The target was the bacterial nitrilase NitA.

Target sequence: MNYKFTGKFKVCAVQAAPAFLNIEQGIEKAINLIKEAAENGAQLIAFPEVWLPGYPWYIWLDSPAGWSKYVQPYYENSLSVESELFDRLCQAAKTYQIHLVMGFSERAAGTLYISQAFINDNGQLLGVHRKLKPTHVERAVYGEGDGSMAVR

Starting minibinder sequence: MILFHQLFEFAALSDRPLVIAEVDPKPDPETDEVVITFTDEDGQTRTYRTSSEEFERDIRALQ

Predicted starting complex, target first:
Amino acid sequence: MNYKFTGKFKVCAVQAAPAFLNIEQGIEKAINLIKEAAENGAQLIAFPEVWLPGYPWYIWLDSPAGWSKYVQPYYENSLSVESELFDRLCQAAKTYQIHLVMGFSERAAGTLYISQAFINDNGQLLGVHRKLKPTHVERAVYGEGDGSMAVR
Amino acid sequence: MILFHQLFEFAALSDRPLVIAEVDPKPDPETDEVVITFTDEDGQTRTYRTSSEEFERDIRALQ
């Protein structure tokens, strides 16, 4: 690990669109992007905020009725750190030997957080950082973090 | 990660699904900044810099 970042190295930022409200398709797409980044020599790949399962754009609608039908599907397609789907991300980081920073909607104890997972190139989860202060409208969906790493 | 905020801003100017940049982790001795370099769609090299302190904080999260 210490030797991975001592000389010049490549990093990769994901611009590809998320698979909105489809966590299984999102995981499959993420793994394909992870593979492609590693094949291009990247040692680190990062996904934007809440890329899994996509940003809940519906909260910016003028009417609560317009966004209420998304609440349950969004929760169901948010990702638990203890899930098999999350483990697939860890396994992809190990398989392709690349560090991974994943922005995702984290499901924990009946609430959602704007989270980043940090996974090393041996598939080990190093920690999960929860956004301390979601924006005002985002609080309709997400809880507040405490600034600590949730898993070590 | 501060490192990735700047890279995502550059990625937003691109239609590419993946944007790849090169990082030189040795800071510039005059400015104490880490240099990140990528080539845009037109073949132009773009660079941006972040402080060595911010870079080390970002890298620490990966250890």

All structures and changes in binding described here were computed, not measured in the laboratory.

The first round tried T50A, and the modelled interface was essentially unchanged. Neither threonine nor alanine at this site in the binder's third strand made steady contact with the target, although binder Phe4 gained packing against target Val101. The starting design remained the reference.

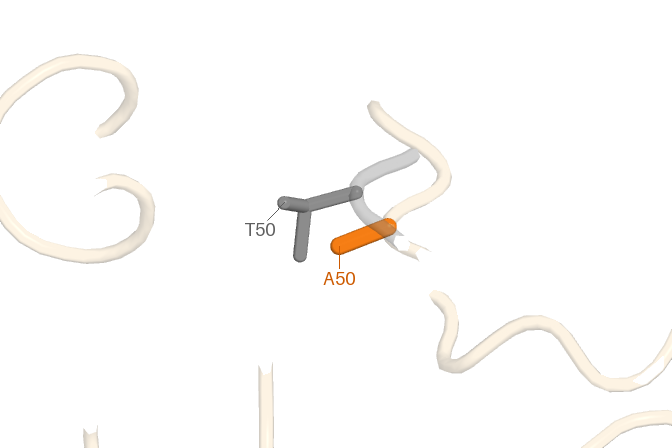
T50A is shown with the old side chain in gray and the new in orange; target residues, blue in the close-ups, are too distant to appear here. These views use one predicted model apiece and draw its polar contacts as dashes; the description keeps to bonds found in a majority of the models.

S51P, one position along, was predicted to improve binding. Neither serine nor proline engaged the target, so any benefit was presumably indirect, perhaps through proline's restriction of the backbone. Binder Met1 exchanged packing on target Phe118 for a backbone hydrogen bond to His129, and binder Ile2 settled against target Gln116 and Lys131. Meanwhile, binder Phe4 and Leu18 lost touch with target Ala46 and Ala37, respectively. This design became the reference.

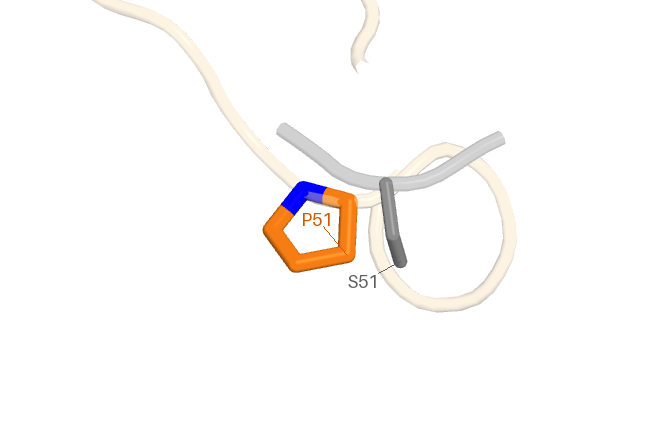
S51P is shown with no target residue near enough to draw.

With A12G, in the binder's first helix, the modelled interface deteriorated sharply. Glycine kept alanine's backbone hydrogen bond to target Gln15, but the new contacts of binder Met1 and Ile2 disappeared. Glycine favors helices much less than alanine does, so it may have loosened this segment.

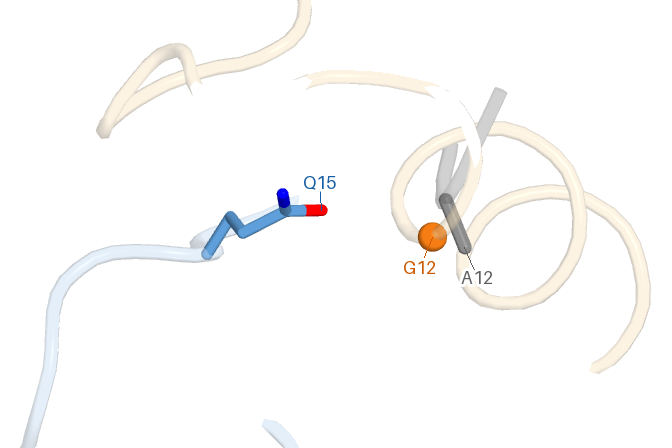
A12G is shown beside target Gln15.

The calculation disfavored R16K. Arginine, in the loop after the binder's first helix, had a backbone hydrogen bond with target Gln15, whereas lysine only grazed that residue. The Met1 and Ile2 contacts were again lost. Since the charge was preserved, arginine's particular shape and hydrogen-bonding capacity may have helped position the loop.

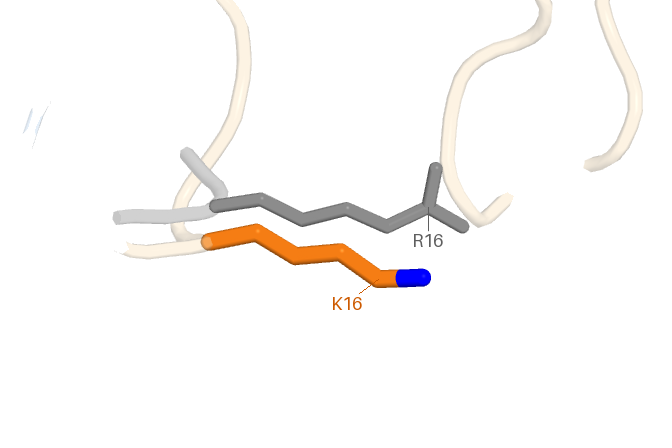
R16K is shown with no target residue in range.

D15N, in the same loop, was predicted to impair binding. Aspartate had only brushed target Gln15, and asparagine made no lasting contact. So marginal an interaction hardly explained the result, though the carboxylate might have supported the loop's own conformation.

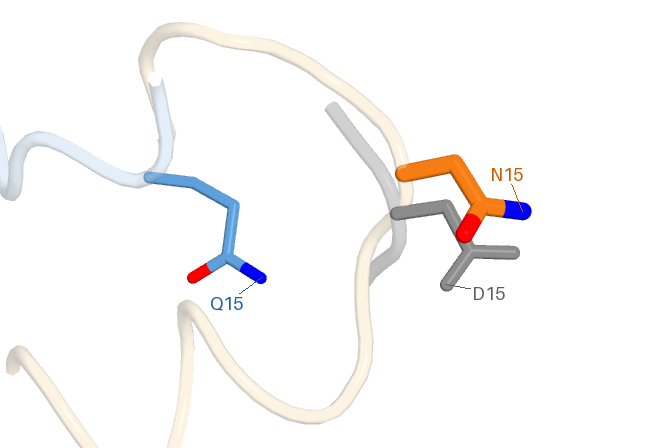
D15N is shown next to target Gln15.

The next round introduced A11P, and the modelled interface deteriorated. Alanine, in the binder's first helix, had both packed against target Gln15 and formed a backbone hydrogen bond to it; proline did neither. Lacking an amide hydrogen and constrained by its ring, proline probably distorted the helix where it met the target.

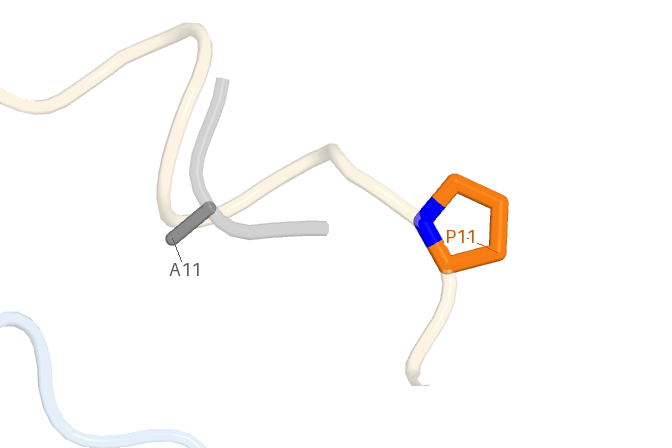
A11P is shown with the old binder overlaid on the new pose and no target residue close by.

V19I was disfavored by the calculation. Isoleucine preserved the backbone pairing between the binder's first strand and target Ala13 but lost valine's packing against Gln15. Binder Phe4 picked up contacts with target Val11, Ala13 and Ala46, while those of Met1 and Ile2 vanished. Both side chains suit a strand, so the extra methylene may simply have fitted poorly.

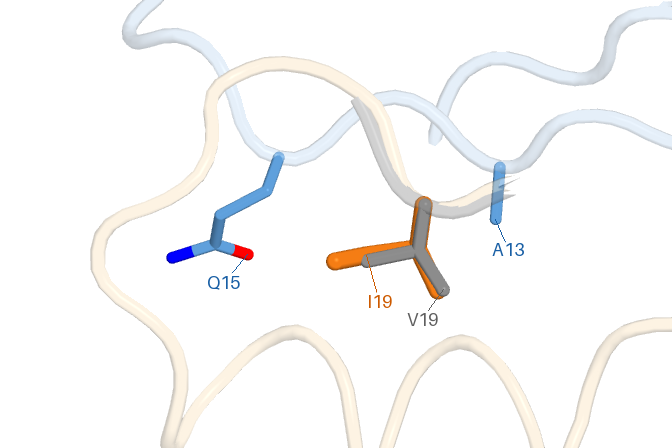
V19I is shown with target Ala13 and Gln15.

Another swap in the binder's loop, D15S, was predicted to impair binding. Like asparagine, serine lost the faint contact with target Gln15. Two neutral polar replacements of different sizes had now fared worse than aspartate, consistent with a role for its negative charge, although the target contacts did not establish one.

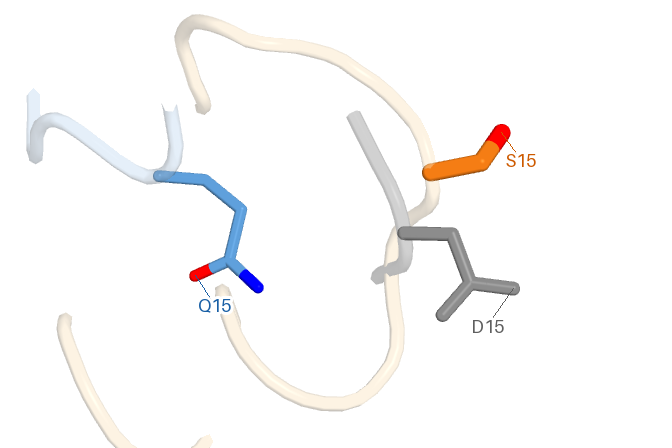
D15S is shown alongside target Gln15.

The modelled interface deteriorated with F55Y, in the binder's second helix. Tyrosine packed against target Phe9 just as phenylalanine had, so the local contacts offered no explanation. The added hydroxyl may have been costly in nonpolar surroundings.

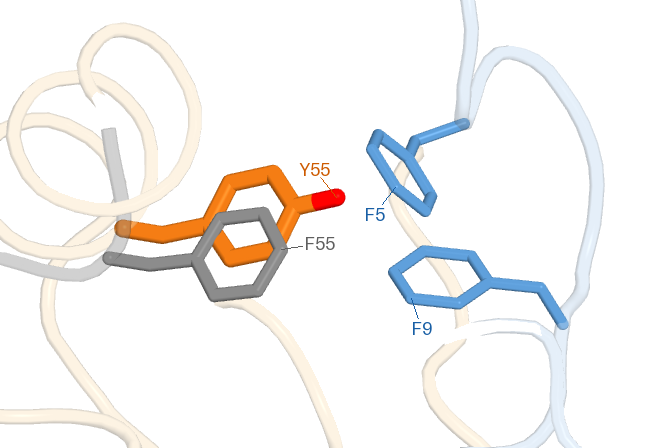
F55Y is shown with target Phe5 and Phe9.

L62Q, near the end of that helix, was predicted to impair binding. Leucine had nestled against target Phe5, Leu44, His99 and Phe118, while glutamine held none of them. Binder Pro25 also left target Phe5 and Thr6. Binder Ile59 gained a backbone hydrogen bond with target Tyr3, and binder Arg60 reached target Asn2, but these apparently could not make up for placing a polar amide at a largely hydrophobic patch.

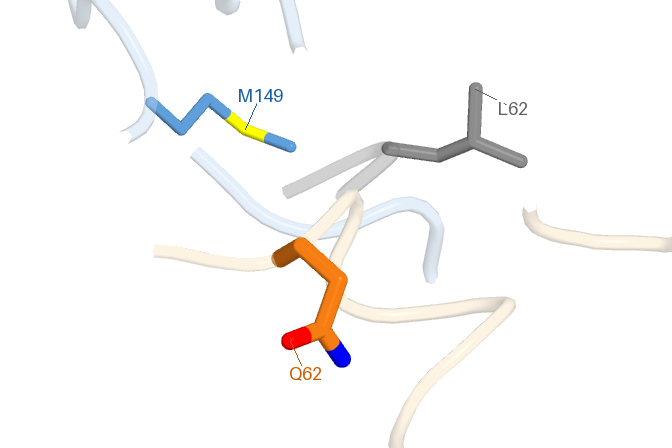
L62Q is shown with target Met149, the old binder superimposed on the new pose.

The calculation also disfavored L18M, in the binder's first strand. Leucine had touched target Cys12, Val14, Leu33 and Glu36, spanning a strand and a helix. Methionine gave up Val14 and reached Ala37 instead. The branched leucine plausibly filled this space better than a longer, more flexible chain of similar hydrophobicity.

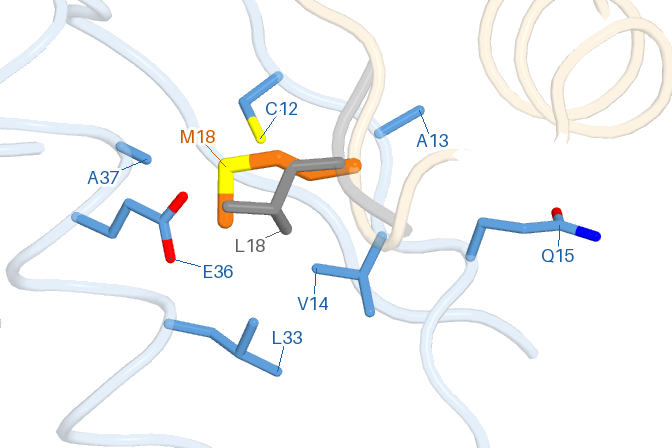
L18M is shown among target Cys12, Ala13, Val14, Gln15, Leu33, Glu36 and Ala37.

After the swap L7Q, the modelled interface deteriorated. Leucine, in the binder's first helix, had covered target Val11 and Ala13, but glutamine made no steady contact. Binder Phe10 took over those partners, and binder Ala12 lost its hydrogen bond to target Gln15. The helix seemed to have shifted, as might be expected when a polar group faces a nonpolar surface.

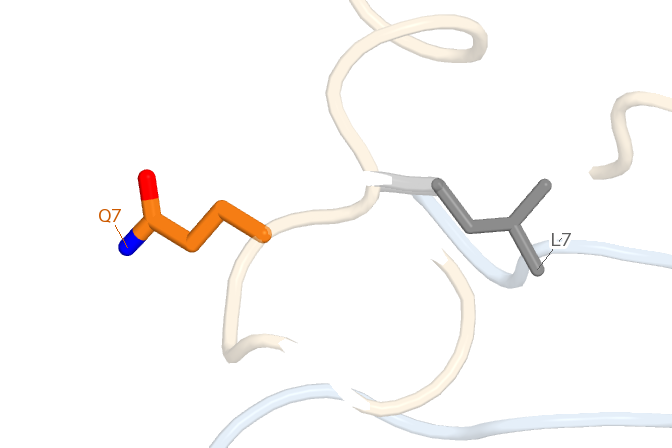
L7Q is shown with the old binder laid over the new pose and no target residue within range.

L3V was predicted to impair binding severely. Leucine, early in the same helix, had packed on target Phe118 and formed a backbone hydrogen bond to Gln116. Valine lost both interactions, and the neighboring Met1 and Ile2 gave up their partners, with Met1 returning to Phe118. Valine's shorter reach and lower helix propensity could each have contributed.

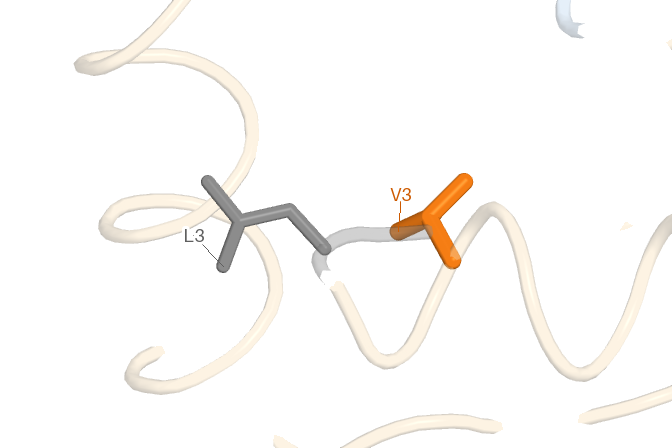
L3V is shown with the old binder superimposed on the new pose and no target residue nearby.

A12K was disfavored by the calculation, though less heavily than glycine at that position. Lysine scarcely touched target Gln15, and alanine's backbone hydrogen bond was gone. Because glycine had kept that bond and fared worse, the bond alone could not account for the preference. Alanine probably offered a useful combination of small size and helix stability.

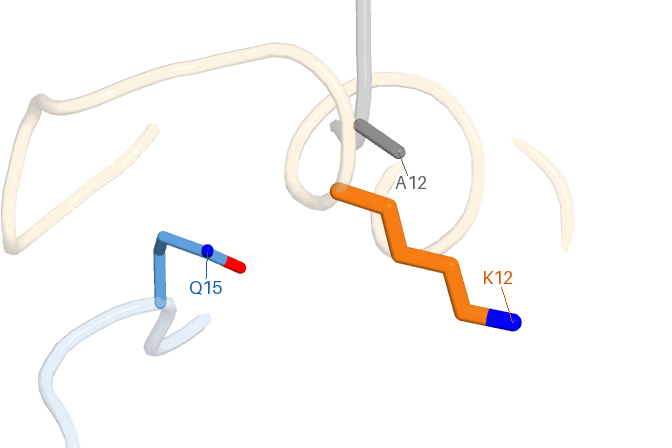
A12K is shown near target Gln15.

With I2K, the modelled interface deteriorated. Isoleucine, at the start of the binder's first helix, had rested against target Gln116 and Lys131, whereas lysine found no stable partner. Binder Met1 lost its bond to target His129, and binder Leu3 left target Gln116 and Phe118. Repulsion from target Lys131 was a possible cause, as was the loss of a branched nonpolar side chain.

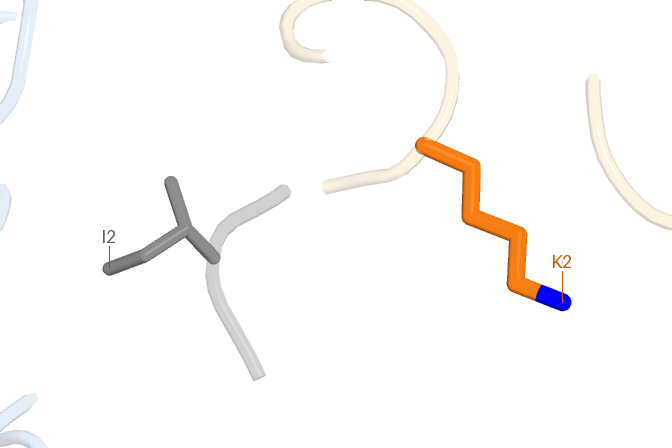
I2K is shown with the old binder overlaid on the new pose and no target residue close enough to draw.

D40N was predicted to improve binding. Neither aspartate nor asparagine at this site in the binder's second strand made steady contact with the target. Binder Met1 returned to target Phe118 and binder Phe4 to target Ala46, while the contacts with target His129, Gln116 and Lys131 made by Met1 and Ile2 were lost. The same shifts had accompanied several disfavored swaps, so they explained neither this gain nor, by themselves, those losses. Removing a negative charge may have acted indirectly. This design became the reference.

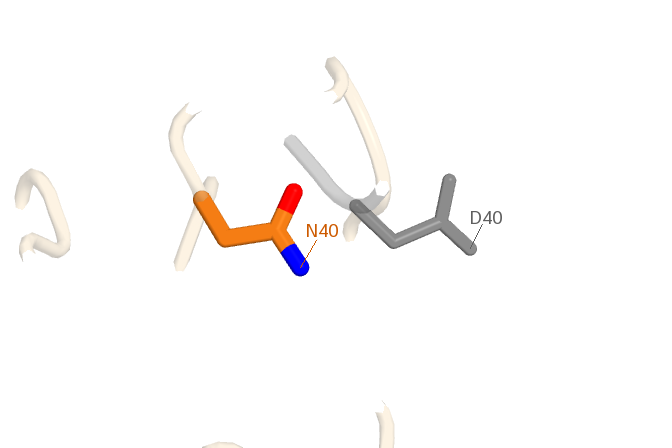
D40N is shown with the old binder laid over the new pose and no target residue in range.

The best design overall therefore carried S51P/D40N. Its modelled interface was confidently predicted and greatly improved over the starting one, although neither swapped residue was in steady contact with the target.

Final minibinder sequence: MILFHQLFEFAALSDRPLVIAEVDPKPDPETDEVVITFTNEDGQTRTYRTPSEEFERDIRALQ

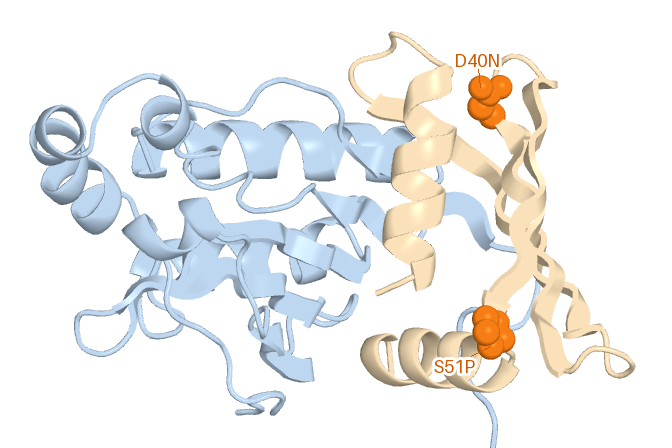
The whole final complex is shown with the target in pale blue, the binder in pale orange and the side chains that differ from the start as orange spheres.

Taken together, the predictions favored a binder that paired a strand with the target and flanked it with nonpolar helical faces. The backbones of binder Val19, Ala21 and Val23 bonded to target Ala13, Val11 and Phe9, respectively, and binder Pro17 extended the pairing to target Gln15 and Ala16. Along this strand, leucine was preferred to methionine at position 18, and valine to isoleucine at 19.

In the binder's first helix, Phe4, Leu7 and Phe8 covered the hydrophobic surface that included target Val11, Ala13, Leu44, Ala46 and Phe47. From the second helix, Leu62 lay against target Phe5, Leu44 and Phe118. The calculation also preferred binder Ile2, Leu3 and Phe55 to the replacements tried, even though they were not among the final design's steady contacts. Around target Gln15, it favored small, helix-forming alanines at binder positions 11 and 12, followed by a loop retaining Asp15 and Arg16.

The predictions argued against polar side chains at binder positions 2, 7 and 62, proline or glycine in place of the alanines by target Gln15, and even conservative changes in shape at closely packed sites. Their only gains came from binder Pro51 and Asn40, outside the contact surface, with the interface residues themselves left intact.